Nanobody designs against a Pseudomonas transglycosylase SLT domain-containing protein

Target sequence: MATSVTWAGLALLCFALKSHSAELPPPAYQLAAHAANIPSEVLYSVALQESGTRLRGQLVPWPWTLNVAGASYRFATRADACTALIIALAQAGPKRVDVGLGQVNMGWNGQRFKSSNPCDALNPYKNLDVAAQMLAELRAWR

Starting nanobody, numbered sequentially along the chain: QVQLVESGGGLVQAEGSLRLSCLVSGDFFIFITTGWYRQAPGKQREFVARIGFNGRTNYADSVRGRFTISKDNSKKTLYLQMGSLQPEDTAVYYCRLLNVDDYWGQGTQVTVSS

The predicted pose of the binder on its target:
């Protein structure tokens, strides 16, 4: 399943990122992680792994990020990412499109947004809520 | 993998024109923000122009009004149309991807004789 492959790399990057941060993750990560009963540092590390980009020499999660058929694209604005998402869904199909901070796959998990507008998956708060819930469910796989 | 191949450089007289091309490999070229940079002998690499996903352009002040960046999504090609060329435009010109991993081309030499 695409979800198991996506989550397999999380542990390795958590160790690499721990040395950089003495600060708590931004509040949006704390809210989503709390609601899903997972550590906010884990959610932030996932976002860094999935959507991280260098900004002024620092790796930060980037919300306007798409993966289309295995290639990653970062957009300057939400509007540009939304336009690109609509094109990507039509041309590559939803199972080959991952969206936003948590890189949520639209084919396997897009229904979690409960919206007829696919661009709602780009909303940072909605995307993090879905990503956190998916991570919490992975713990339940035992 | 993404590959970048620049072409179109050469020797041109002052006030002349030249068009550089950058062929970009890979699917979904339409999503890629690309740009041109240049490096004159003994100087640091400097920004020239970029064009975004939706066609928005940005130019360095030194080239604004003389250079035009464009792209052709069907040919997966980035262009830089350079007009009113001056000797100070002499440099190696590099194509660069900006919204994916940091990829640079090998560069193409532009020499403007006085």
């Amino acid at each position: 399943m695409a979800t198991s492959v996506t989550w397999a790399g999380l542990a390795l990057l958590c160790f690499a990122l721990k040395s950089h941060s003495a600060e708590l993750p931004p509040p949006a990560y704390q809210l989503a992680a709390h609601a899903a009963n997972i550590p906010s540092e884990v959610l932030y590390s996932v976002a860094l792994q999935e959507s991280g980009t260098r900004l002024r020499g620092q790796l930060v999660p980037w919300p306007w990020t798409l993966n289309v058929a295995g290639a990653s694209y970062r957009f300057a604005t939400r509007a540009d990412a939304c336009t690109a998402l609509i094109i990507a869904l039509a041309q590559a199909g939803p199972k080959r499109v991952d969206v936003g901070l948590g890189q949520v796959n639209m084919g396997w998990n897009g229904q979690r947004f409960k919206s007829s507008n696919p661009c709602d998956a780009l909303n940072p708060y909605k995307n993090l809520d879905v990503a956190a819930q998916m991570l919490a469910e992975l713990r339940a796989w035992r | 993998q993404v590959q970048l191949v620049e072409s179109g450089g050469g020797l041109v007289q002052a006030e002349g024109s030249l068009r550089l091309s950058c062929l970009v490999s890979g699917d979904f070229f339409i999503f890629i923000t690309t740009g041109w940079y240049r490096q004159a002998p003994g100087k640091q690499r400097e920004f020239v122009a970029r064009i975004g996903f939706n066609g928005r352009t940005n130019y360095a002040d030194s080239v604004r009004g003389r250079f035009t960046i464009s792209k052709d999504n069907s040919k997966k090609t980035l262009y830089l149309q350079m007009g009113s060329l001056q000797p100070e435009d002499t440099a190696v010109y590099y194509c660069r991807l900006l919204n994916v991993d940091d990829y640079w081309g090998q560069g193409t030499q532009v020499t403007v004789s006085s």

Nothing was tested at the bench, so all structures and effects on binding here are computed predictions.

With leucine in place of the binder's Arg56 (CDR2) and tyrosine in place of Asp101 (CDR3), the complex was predicted to form less readily than with the starting nanobody. Both replacements removed a charge, but neither nanobody could be placed reliably on the target, so no contacts explained the decline.

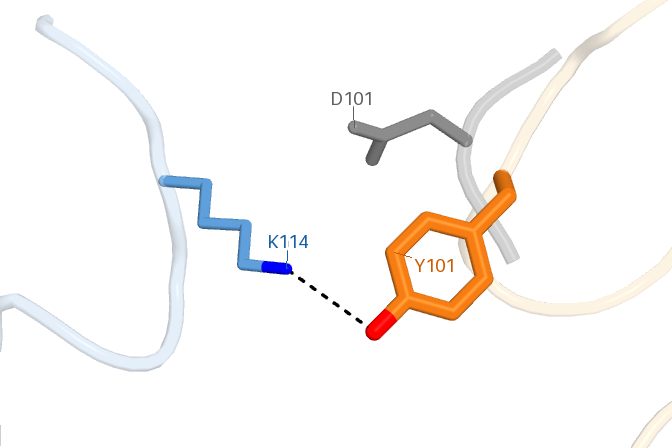
Tyrosine in place of Asp101 near target Lys114, with the old binder laid onto the new pose (old side chain gray, new orange, target residues blue). These views use one predicted model apiece and draw its polar contacts as dashes; the text follows the consensus of the predictions, so the two can differ.

With lysine in place of Asn54 in CDR2, predicted binding was roughly maintained. The added positive charge left the binding position as uncertain as before, and the starting nanobody remained the best design so far.

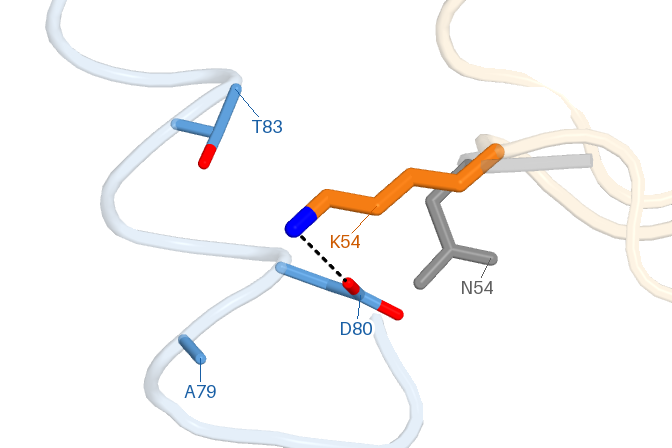
Lysine in place of Asn54, with target Ala79, Asp80 and Thr83.

When leucine was introduced in place of Phe28 and proline in place of Phe31, the modelled complex was weaker. CDR1 lost two aromatic rings and gained a backbone constraint, but without a dependable placement neither change could be singled out.

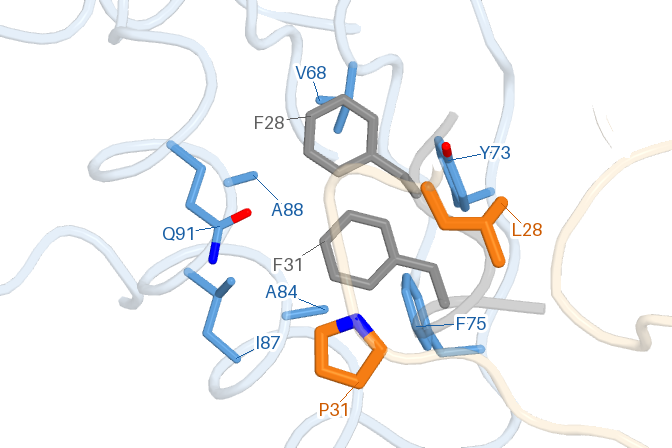
Leucine in place of Phe28 and proline in place of Phe31, with target residues including Val68, Tyr73 and Ile87.

Given leucine in place of Ile32 in CDR1, the binder was expected to form its complex about as readily. This replacement only moved a branch in the side chain, and the binding position stayed unresolved.

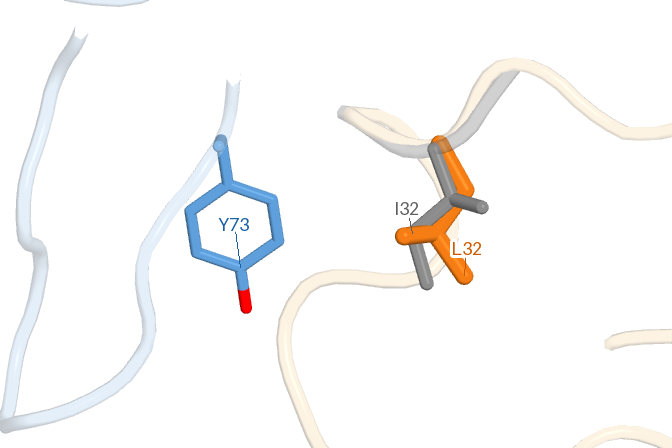
Leucine in place of Ile32, with target Tyr73.

With tryptophan in place of both Ile32 and the CDR3 residue Asn99, computed binding was reduced. The large rings may have been hard to accommodate, though no trustworthy contacts were available to show it.

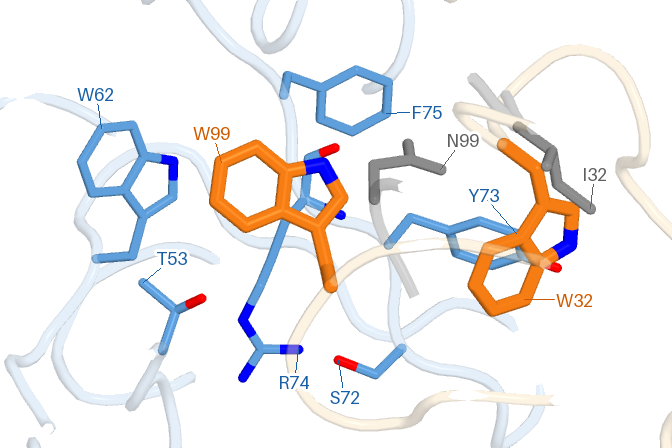
Tryptophans in place of Ile32 and Asn99, with target residues including Trp62, Tyr73 and Arg74.

When tryptophan alone was introduced in place of Phe28, the predicted complex was weaker. The larger aromatic surface did not settle the nanobody on the target, and the cause of the loss was unclear.

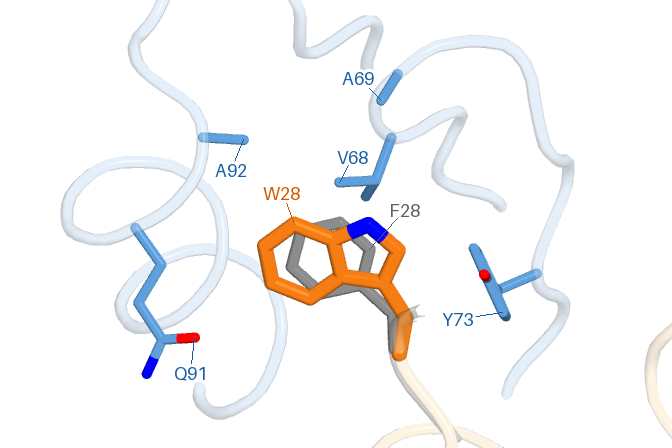
Tryptophan in place of Phe28, with target Val68, Ala69, Tyr73, Gln91 and Ala92.

With tyrosine in place of Phe53 (CDR2) and glutamine in place of Val100 (CDR3), the complex was expected to form less readily. Both side chains became larger and more polar, but the placement was again too doubtful to interpret. The starting nanobody was still the best design so far.

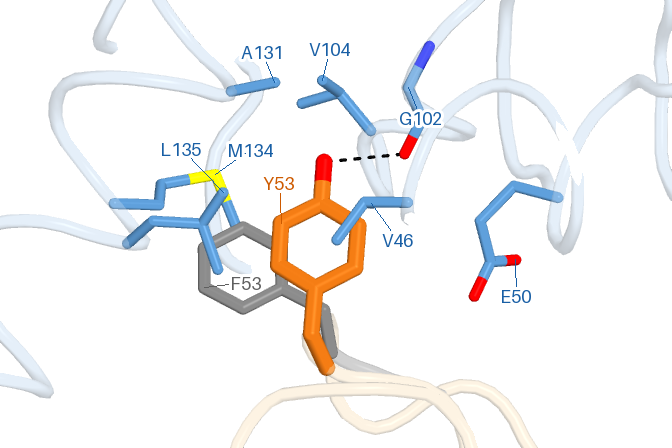
Tyrosine in place of Phe53, with the old binder laid onto the new pose and target residues including Val46, Glu50 and Met134.

With serine in place of Val100 and glycine in place of Asp101, predicted binding was greatly enhanced. The nanobody now took up a well-defined position, in which Ser100 hydrogen-bonded to the backbone of target Ser72 and rested against Tyr73, both in a strand. Gly101 made no lasting contact. Losing a charge or gaining flexibility there may have helped CDR3 approach the strand, although the two effects were not separated. Both replacements were carried forward.

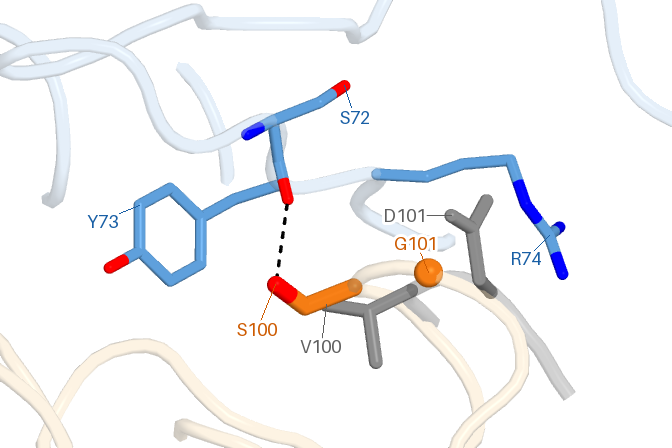
Serine in place of Val100 and glycine in place of Asp101, with target Ser72, Tyr73 and Arg74.

When methionine was introduced in place of the new Ser100, the modelled complex was weaker than that of the best design so far. Methionine still touched target Tyr73 but could not make the hydrogen bond to Ser72. Its long side chain may also have fitted poorly so close to the strand. Serine was kept.

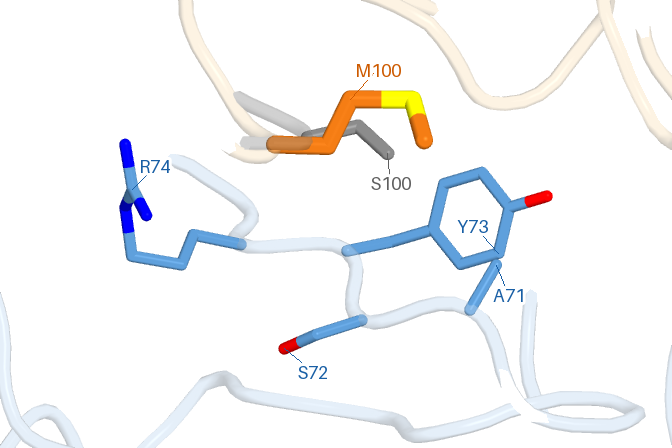
Methionine in place of Ser100, with target Ala71, Ser72, Tyr73 and Arg74.

Given leucine in place of Phe31, the binder was predicted to form its complex much more readily. The phenylalanine had lain between the target's strand residues Val68, Tyr73 and Phe75 and its helix residues Ala84, Ile87 and Ala88. Leucine kept all of these except Phe75 and Ala88.

Nearby, binder Phe28 traded target Tyr73 for Ala69, Ile30 gained contact with Ile87, and Asn99 stopped resting against Arg74. The smaller hydrophobic side chain plausibly let CDR1 seat better as a whole, despite touching less itself. This became the best design so far.

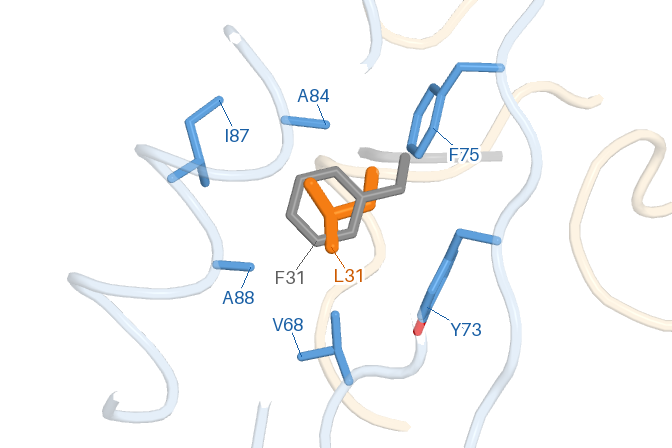
Leucine in place of Phe31, with target Val68, Tyr73, Phe75, Ala84, Ile87 and Ala88.

With isoleucine in place of Leu31 and serine in place of Gly101, computed binding was sharply reduced. Leu31 had nestled against target Val68, Tyr73, Ala84 and Ile87, and Gly101 had just grazed Ser72, but now the nanobody lost its defined position altogether. Branching next to the backbone at 31, or a side chain at 101, could have spoiled the fit. Neither replacement was kept.

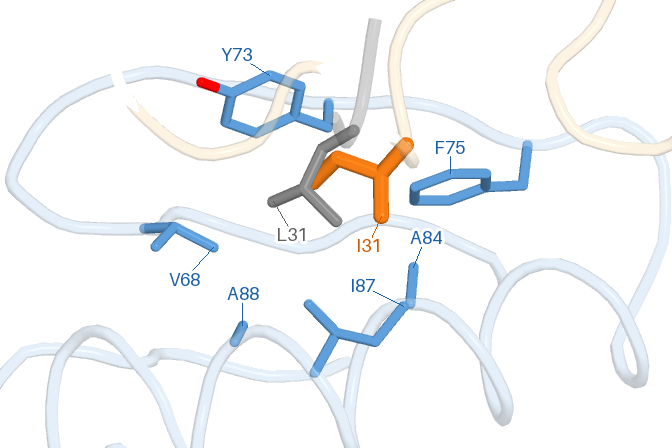
Isoleucine in place of Leu31, with target Val68, Tyr73, Phe75, Ala84, Ile87 and Ala88.

When valine was introduced in place of Ile32 and threonine in place of Gly52 (CDR2), the predicted complex was much tighter. Isoleucine had leaned on target Tyr73, which valine only brushed, and position 52 had no persistent target contact before or after. Elsewhere, binder Arg56 gained a salt bridge to Asp80 on the target's helix. The benefit therefore seemed indirect, perhaps through a change in how the loops were held, and could not be assigned to either replacement. Both entered the best design so far.

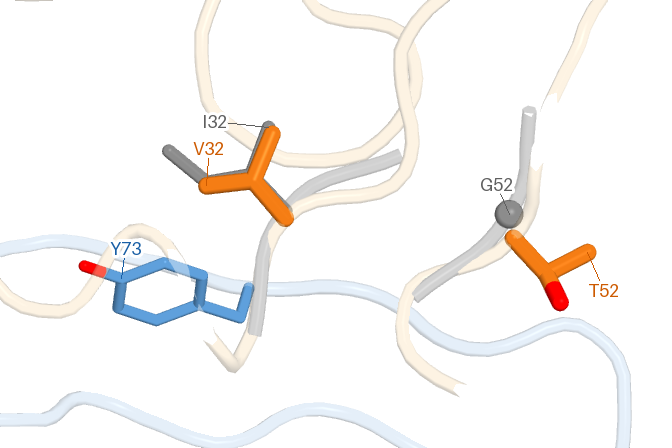
Valine in place of Ile32 and threonine in place of Gly52, with target Tyr73.

With serine in place of Ile30 and aspartate in place of Asn99, the complex was expected to form far less readily. Position 30 exchanged hydrophobic contact with target Ile87 for a hydrogen bond to Gln91. Asp99 kept the backbone-to-backbone hydrogen bond with target Arg74 but lost the one asparagine's side chain had made to that backbone, probably because a carboxylate has no hydrogen to donate.

Binder Val32 moved against Tyr73, but the hydrogen bonds from Asp27 to Tyr73 and from Ser100 to Ser72 disappeared. The pair apparently loosened the hold on the strand and was discarded.

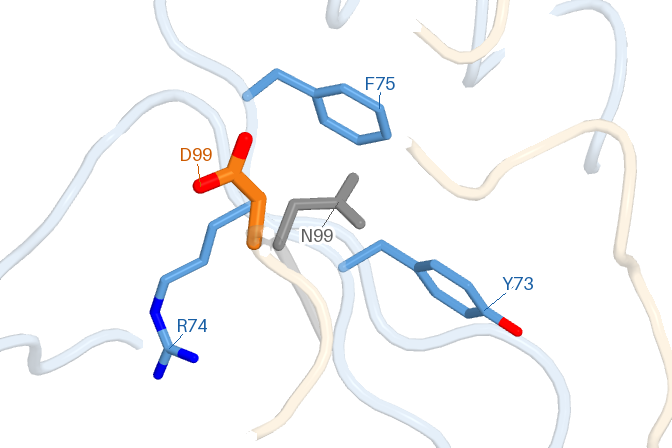
Aspartate in place of Asn99, with target Tyr73, Arg74 and Phe75.

With methionine in place of Ile30 and leucine in place of Phe53, modelled binding was reduced. Methionine preserved the contact with target Ile87. Leucine still met Phe75, Asp80 and Ala84 but no longer reached Thr83, while binder Val32 gained contact with Tyr73. Poorer coverage of the helix or the greater flexibility of methionine might have accounted for the loss, and neither replacement was retained.

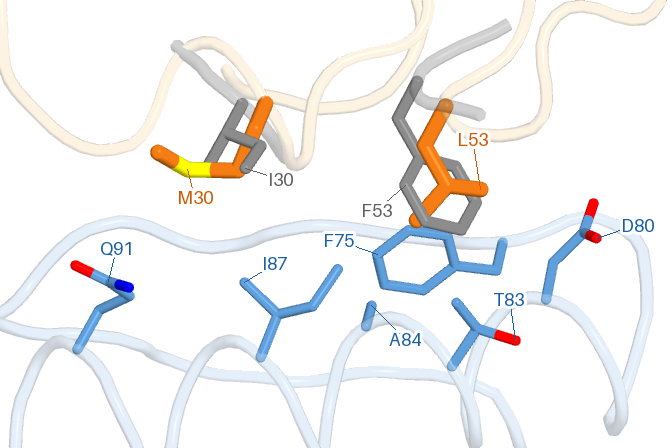
Methionine in place of Ile30 and leucine in place of Phe53, with target Phe75, Asp80, Thr83, Ala84, Ile87 and Gln91.

When valine was restored in place of Ser100, the predicted complex was essentially no different. Valine lay against target Tyr73 without the hydrogen bond to Ser72, so that bond appeared dispensable in this background. This suggested that methionine had suffered more from its length, and that the replacement at 101 may have mattered more in the earlier paired gain. Serine stayed.

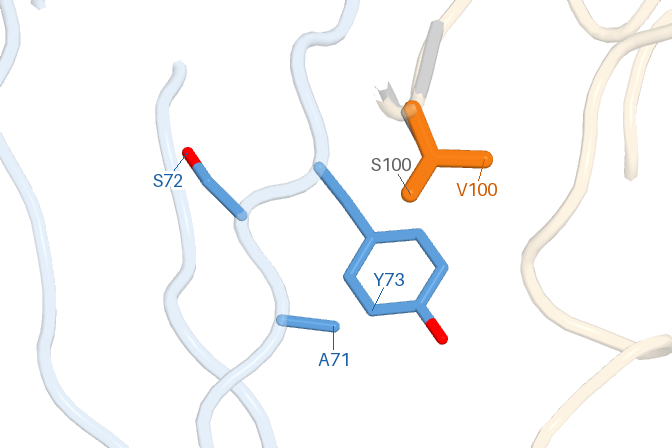
Valine in place of Ser100, with target Ala71, Ser72 and Tyr73.

The best design overall carried Leu31, Val32, Thr52, Ser100 and Gly101. It was predicted to bind far better than the starting nanobody, through a well-defined interface.

Final sequence: QVQLVESGGGLVQAEGSLRLSCLVSGDFFILVTTGWYRQAPGKQREFVARITFNGRTNYADSVRGRFTISKDNSKKTLYLQMGSLQPEDTAVYYCRLLNSGDYWGQGTQVTVSS

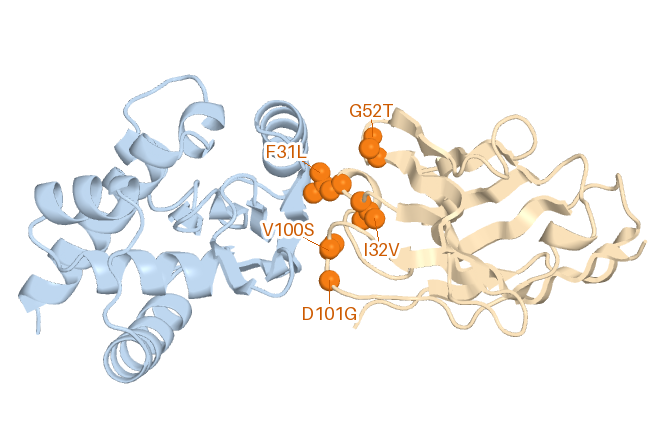
The final complex, with the target pale blue, the binder pale orange and side chains that differ from the start as orange spheres.

The predictions favored a binder that covered the hydrophobic surface between the target's strands and helix. Leucine at binder position 31, against Val68, Tyr73, Ala84 and Ile87, was the clearest single gain. Beside it, Phe28 covered Val68, Ala69, Gln91 and Ala92, Ile30 met Ile87, and Phe53 spanned Phe75, Asp80, Thr83 and Ala84.

Polar contacts flanked this patch. Binder Asn54 and Arg56 offered a hydrogen bond and a positive charge to target Asp80, the backbone of Asp27 bonded to Tyr73, and Asn99 held the backbone of Arg74. The favored CDR3 continued with a compact residue at 100, serine or valine, and glycine at 101. Val32 and Thr52 were favored as a pair, with little direct contact.

The predictions argued against tryptophan at 28 and methionine at 100. They also cautioned against serine or methionine at 30, proline or isoleucine at 31, leucine or tyrosine at 53, loss of Arg56 or Asn99, and serine or tyrosine at 101, although each of these was tried only alongside another replacement.